Researcher: The target is the cell division protein ZapA from Massilia sp. Root418, and the site lies on its helices. The binder is a nanobody, numbered sequentially along its chain.

Target: MQEEIVMLDLNPSFTYDDVTRSLNEHIEFTASLVRDYRTQGKPGEARLLANSLSGAFALWERITRGQQRKDDALRLEQAIGRLQAEATPG

Starting nanobody: DVQLVESGGGVVQPGGSLRLSCVASGYTLRGFVLGWYRQAPGKEREKVAHIASPQYTSYADSAKGRFTISRDESKNTVYLQMNSLRPEDTAAYYCRAETYVTGIDYWGQGTLVTVSS

Modelled complex:
Amino acid sequence: MQEEIVMLDLNPSFTYDDVTRSLNEHIEFTASLVRDYRTQGKPGEARLLANSLSGAFALWERITRGQQRKDDALRLEQAIGRLQAEATPG
Amino acid sequence: DVQLVESGGGVVQPGGSLRLSCVASGYTLRGFVLGWYRQAPGKEREKVAHIASPQYTSYADSAKGRFTISRDESKNTVYLQMNSLRPEDTAAYYCRAETYVTGIDYWGQGTLVTVSS
């Protein structure tokens, strides 16, 4: 009886949708900052921000291992790649 | 088809406050970066603020400390609280909803803010 109550009181964990939404929000905000730095004539800062998303994606892959939806991973990786290309100075 | 409708504009004295609202219909704003832009007569449209989530906000230098952007997912609405208004804040204010990941970009038709004595 008491052990069942303790199990029912387990803290909620992050779901796949929770962590995927968090990465999506981070990409969206980082994109807005990259564009801000570019309009300020700061392409080095833009590139550093965009490149940081590779680490965020790697963390998402680790957290979601075994649960990934193929379309989500492709879409998020492609969005990050596009942003990194936009941040590369010409 | 998504429609963004701004409201809350009007005429206010310097030092006054206004709260702008932007309600979306036809689509949920979840996942969008929401923003407020403004255009004064004879000037280019400029960003005032944008928000992806409560932890992810950005403001133009001219708005920092005076304006606050927020969103209410349950009402599908983004707000701009404008305090300590100045005559140079006079402009048409536009709501924007965009996603970088999927390339969506929507604009409202604007609401006029006039700050004058």

How do they meet?

Modeller: The nanobody's CDR2 lies against target F29, while CDR3 reaches from target E28 and R35 across to A79 through E86. All structures and binding changes here are computed predictions, not measurements.

Researcher: Each trial changes the best design so far. The first makes H50→Q and S53→K in CDR2. H50 touches target F29 and hydrogen-bonds to S32, while S53 grazes target E25.

Modeller: The pair ranks lower, and no reliable pose emerges to explain why.

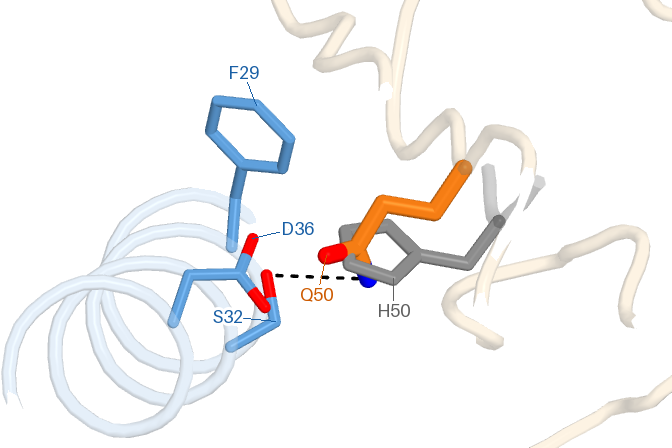
H50→Q near target F29, S32 and D36, with the old side chain gray, the new one orange and target residues blue. These views use one predicted model apiece and draw its polar contacts as dashes; the discussion ignores those that don't recur across predictions.

Researcher: What about H50→I with Y100→F? In CDR3, Y100 lies against target A31, R35, A79, R82, L83 and E86, hydrogen-bonding to E86 and the L83 backbone.

Modeller: Computed binding goes up sharply, and both changes are kept. I50 rests on target F29 without the S32 bond. F100 loses the hydroxyl's bonds but keeps most of the packing. Isoleucine may suit the nonpolar F29 ring, though neither change is isolated.

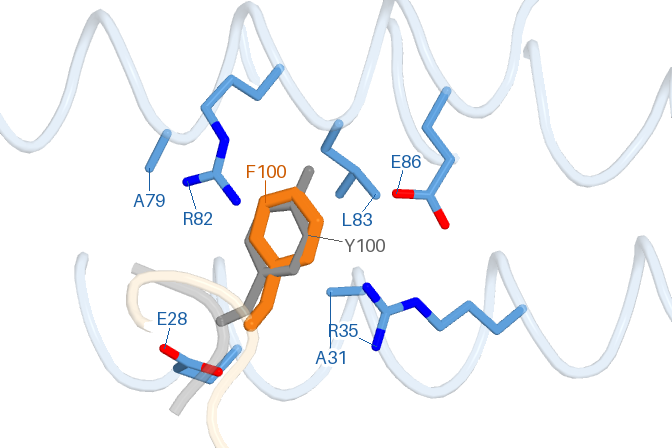
Y100→F among target A31, R35, L83 and E86.

Researcher: And R30→K with F100→G? R30, in CDR1, has no lasting contact, while F100 spans target A31 to L83.

Modeller: The calculation strongly disfavors this and cannot place the binder confidently. Removing the ring probably sacrifices packing and loosens the loop.

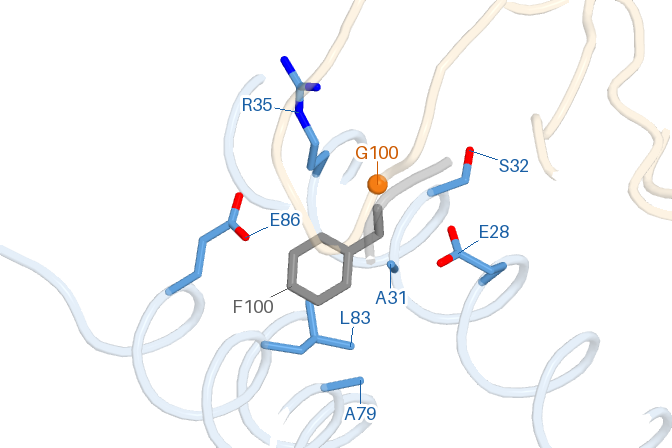
F100→G near target A31, R35 and L83.

Researcher: Take E98→Y with F100→Y. E98, in CDR3, forms a salt bridge with target R35, which F100 also touches.

Modeller: That ranks far lower. Y98 hydrogen-bonds to target S32 instead, and Y100 to the target's L83 backbone. The lost charge or added bulk at 98 could be responsible.

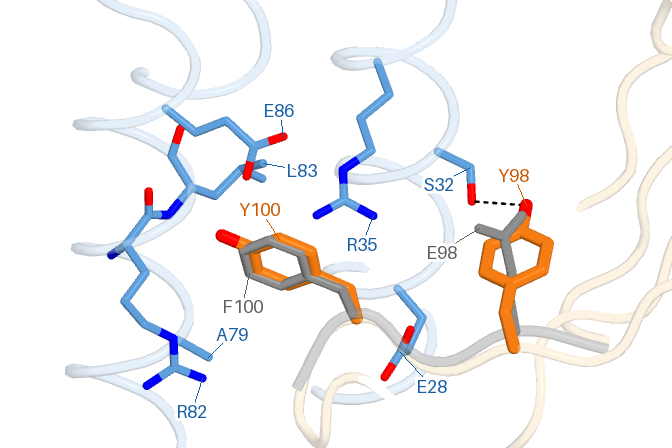
E98→Y and F100→Y with target S32, R35 and L83.

Researcher: How about R30→W with Y56→I? R30 has no steady partner. Y56, in CDR2, lies against target E25, H26 and F29 and hydrogen-bonds to H26.

Modeller: The predicted effect is strongly negative. Without a dependable pose, the cause stays open.

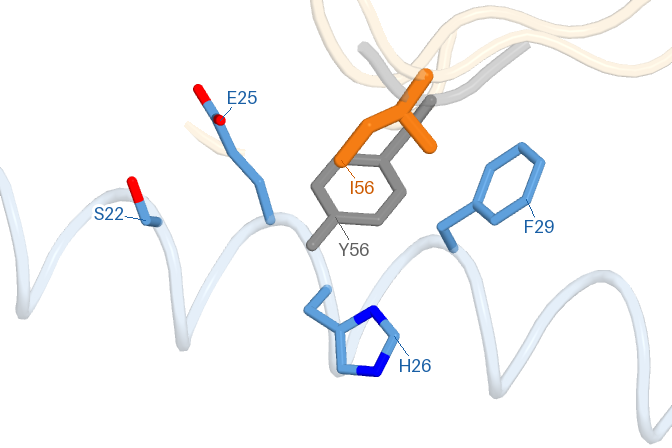
Y56→I beside target E25, H26 and F29.

Researcher: Suppose Y56→D replaces that ring beside target H26, together with F100→Y beside target L83.

Modeller: Computed binding goes down steeply. Y100 hydrogen-bonds to target L83 and E86, but D56 touches only target F29. Aspartate may sit poorly near the target's acidic E25.

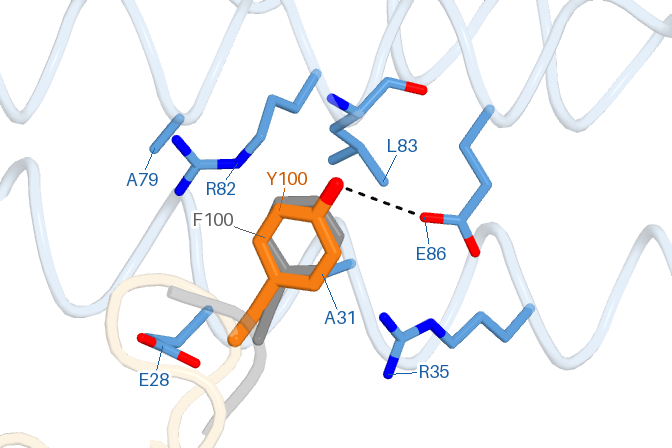
F100→Y near target R82, L83 and E86.

Researcher: What of V33→Y, I50→V and V101→D? V33, in CDR1, touches target E28, and I50 touches target F29. In CDR3, V101's backbone hydrogen-bonds to target E28 and R82.

Modeller: They are heavily disfavored, leaving the pose uncertain. Crowding at 33, reduced packing at 50 or repulsion from target E28 could each contribute.

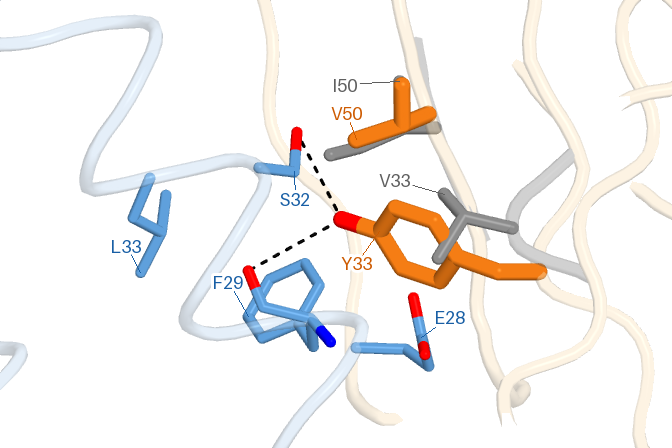
V33→Y and I50→V by target E28, F29, S32 and L33.

Researcher: And Y56→L alone, replacing the ring against target E25, H26 and F29?

Modeller: It ranks higher and is carried forward. L56 still touches target E25 and F29 but leaves H26. That hydrogen bond appears dispensable, and leucine may fit this surface better.

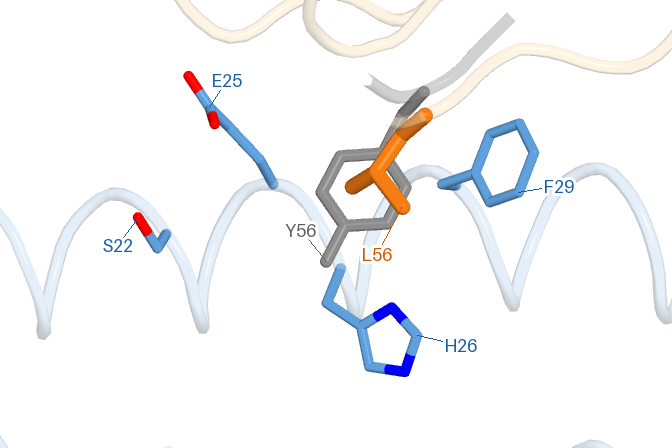
Y56→L beside target E25, H26 and F29.

Researcher: Consider A52→R with F100→Y. A52, in CDR2, rests on target F29, and F100 now touches target A31, R35, R82, L83 and E86.

Modeller: The variant ranks much lower, with no trustworthy placement. Arginine may be too large for the space beside target F29.

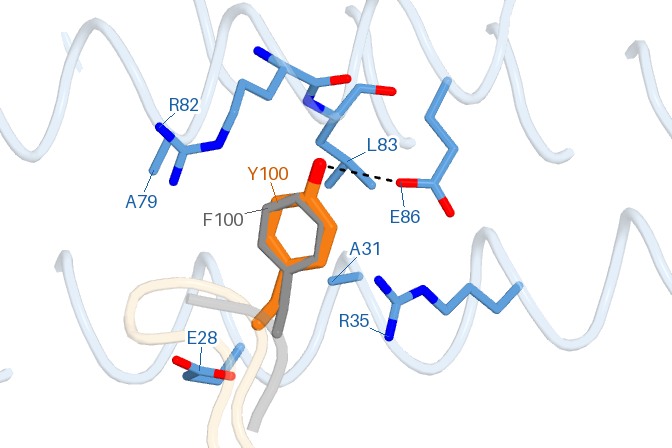
F100→Y among target A31, R35, R82 and L83.

Researcher: What does V101→P do? The valine's backbone hydrogen-bonds to target E28.

Modeller: Computed binding goes down. P101 touches target A79 and R82, but proline has no backbone NH to donate, and losing the E28 bond is the likely cost.

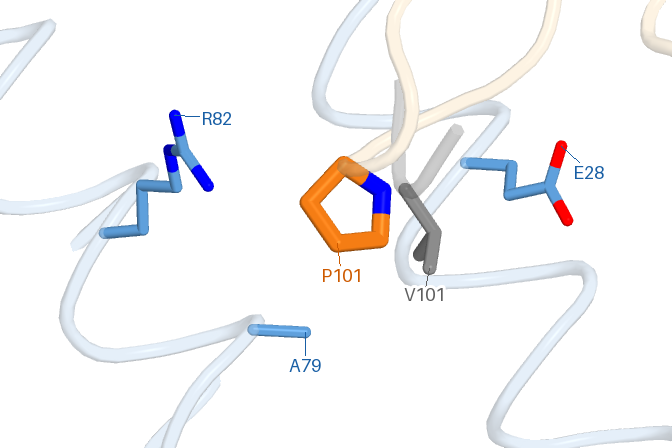
V101→P with target E28, A79 and R82.

Researcher: And F100→Y by itself, where the ring meets target L83 and E86?

Modeller: The ranking is essentially unchanged, so F100 stays. Y100 adds hydrogen bonds to target R82, E86 and the L83 backbone, perhaps only repaying the cost of shedding water. This suggests H50→I drove the earlier gain, although the background differs.

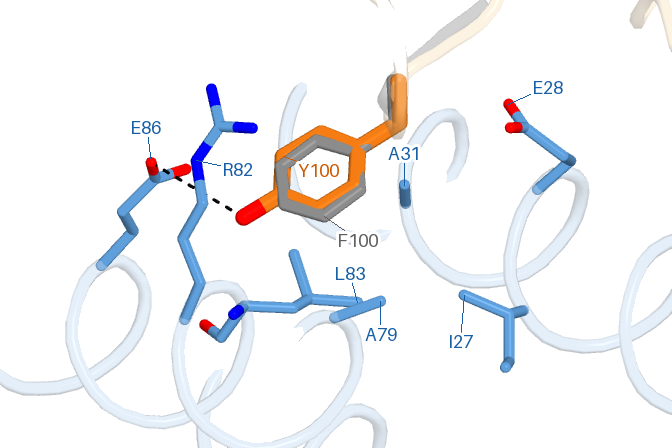
F100→Y beside target R82, L83 and E86.

Researcher: What about G31→R with L56→P? G31, in CDR1, just brushes target E28, and L56 lies on target E25 and F29.

Modeller: The calculation disfavors them strongly and settles on no clear pose. Proline might distort CDR2, or arginine might crowd the interface.

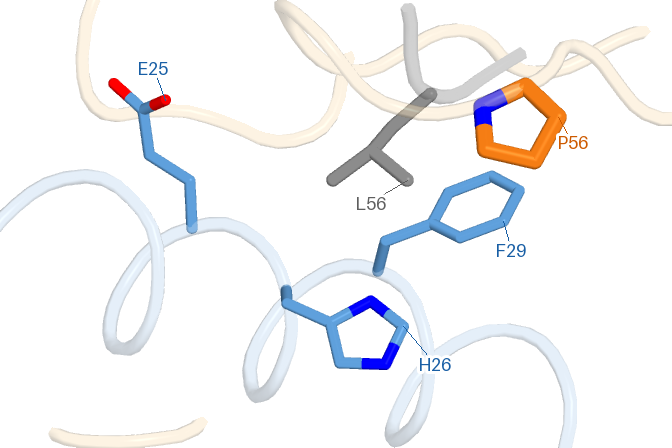
L56→P near target E25, H26 and F29.

Researcher: Take L56→Q with F100→W, replacing side chains that touch target F29 and R35, respectively.

Modeller: The predicted effect is large and negative. Q56 hydrogen-bonds to target H26 but leaves E25, while W100 gains target A79 and loses R35. Either loss of packing could matter.

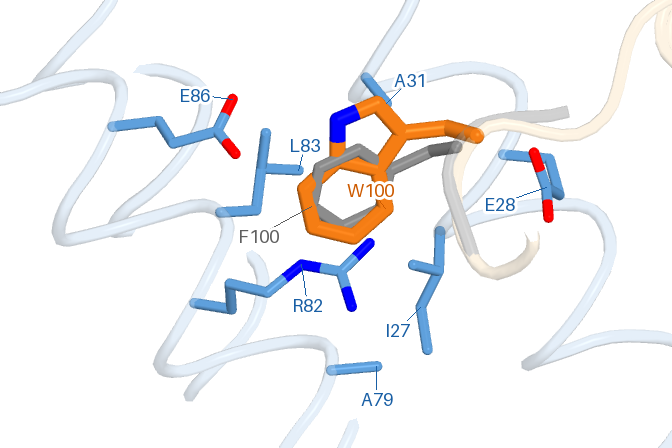
F100→W among target A31, A79, R82 and L83.

Researcher: How do V101→M and G103→E fare in CDR3? V101 has its backbone bond to target E28, and G103 has no regular contact.

Modeller: They are favored, and both stay. M101 reaches target N24, I27 and A79, with backbone bonds to E28 and R82. E103 forms salt bridges with target R35 and R82, despite nearby E86. Added packing, charge pairing or both may help.

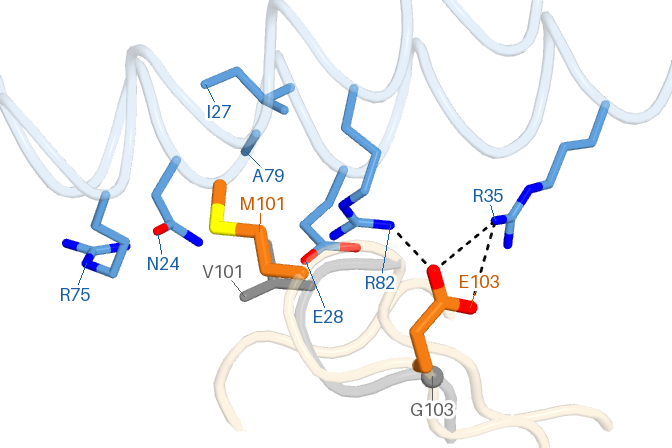
V101→M and G103→E with target N24, I27, R35, A79 and R82.

Researcher: And V33→I with I50→D? V33 touches target E28, while I50 now meets target F29 and L33.

Modeller: Computed binding goes far down, and the pose is unreliable. Burying a charge against that nonpolar patch is a plausible cause, though the larger residue at 33 may contribute.

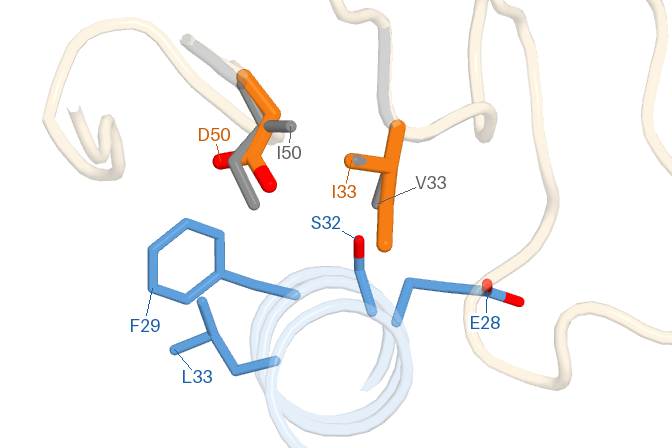
V33→I and I50→D laid onto the earlier design's pose, near target E28, F29 and L33.

Researcher: What about T57→I, T99→N and I104→L? T57, in CDR2, skims target F29. In CDR3, T99 skims target E28 and I104 has no steady contact.

Modeller: The predicted effect is positive, and all three are kept. The contacts don't explain it: these positions gain none, and E103 loses its bridge to target R35.

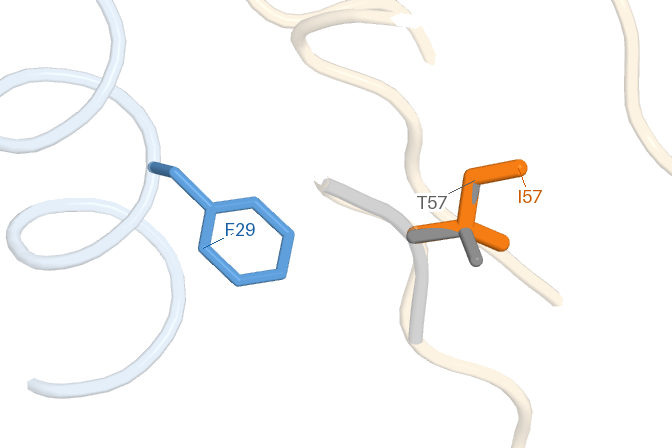
T57→I beside target F29.

Researcher: Consider A52→L with F100→Y. A52 touches target F29, and F100 touches target A31, R35, A79, R82 and L83.

Modeller: This ranks lower. L52 adds contact with target E25 and Y100 bonds to target E86, but binder S58 comes off target F29. Since tyrosine alone is about neutral in an earlier design, bulk at 52 seems the likelier cause.

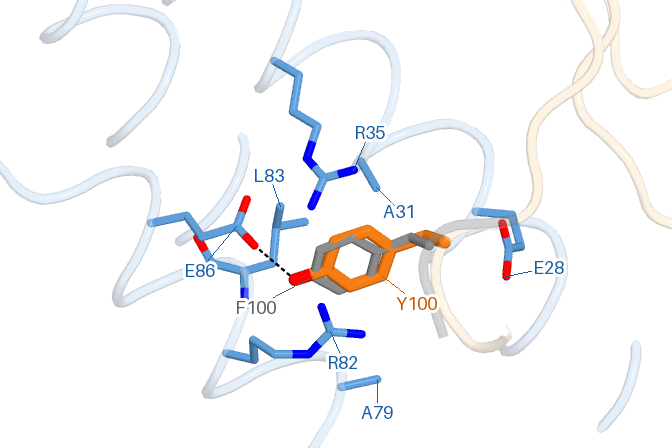
F100→Y near target A79, L83 and E86.

Researcher: And V33→Y, L56→I and E98→Y? V33 touches target E28, L56 touches target E25 and F29, and E98 now hydrogen-bonds to target S32.

Modeller: They are strongly disfavored, with no convincing pose. Each change also appears in another steep loss, but never alone, so the blame cannot be divided.

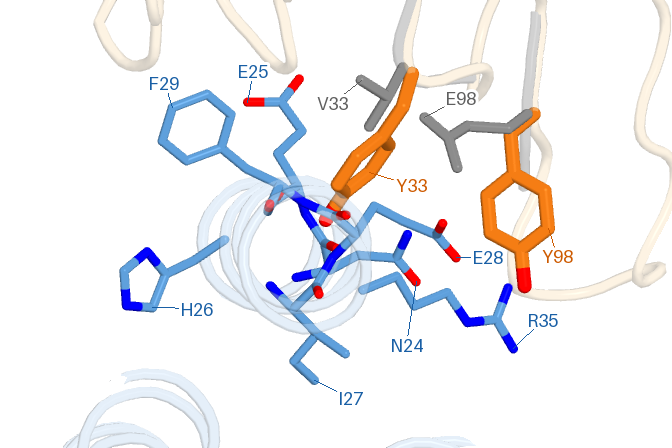
V33→Y and E98→Y laid onto the earlier design's pose, near target E28, F29 and R35.

Researcher: Which design is best overall?

Modeller: The one carrying H50→I, Y56→L, T57→I, T99→N, Y100→F, V101→M, G103→E and I104→L. It ranks far above the start and has a confidently predicted interface.

Its sequence: DVQLVESGGGVVQPGGSLRLSCVASGYTLRGFVLGWYRQAPGKEREKVAIIASPQLISYADSAKGRFTISRDESKNTVYLQMNSLRPEDTAAYYCRAENFMTELDYWGQGTLVTVSS

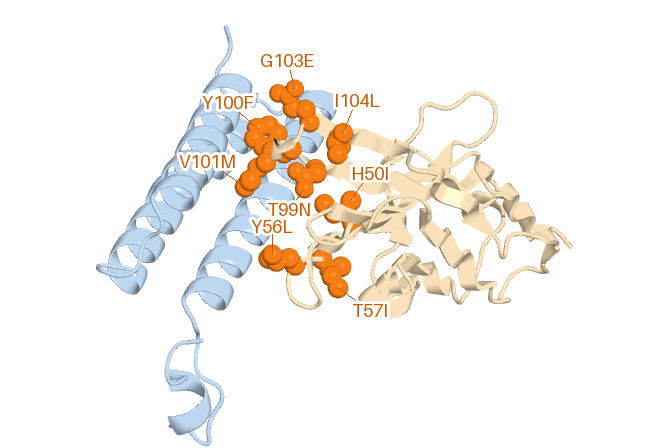
The whole final complex, with the target pale blue, the binder pale orange and side chains that differ from the start as orange spheres.

Researcher: What does this target want from a binder?

Modeller: The predictions favor nonpolar packing around target F29, from isoleucine at binder position 50, leucine at 56 and a small alanine at 52. In CDR3 they favor phenylalanine or tyrosine at 100, between target A31 and L83, and a backbone NH at 101 for target E28. Methionine at 101 and glutamate at 103, which pairs with target R82, are favored together. Framework K47 keeps its salt bridge with target D36, though no trial tests it.

They disfavor proline at 101. Combined changes also argue, less directly, against bulk at 33, 52 or 98, glutamine or aspartate at 50 or 56, and glycine or tryptophan at 100. Well-fitted packing appears to matter more here than extra side-chain hydrogen bonds.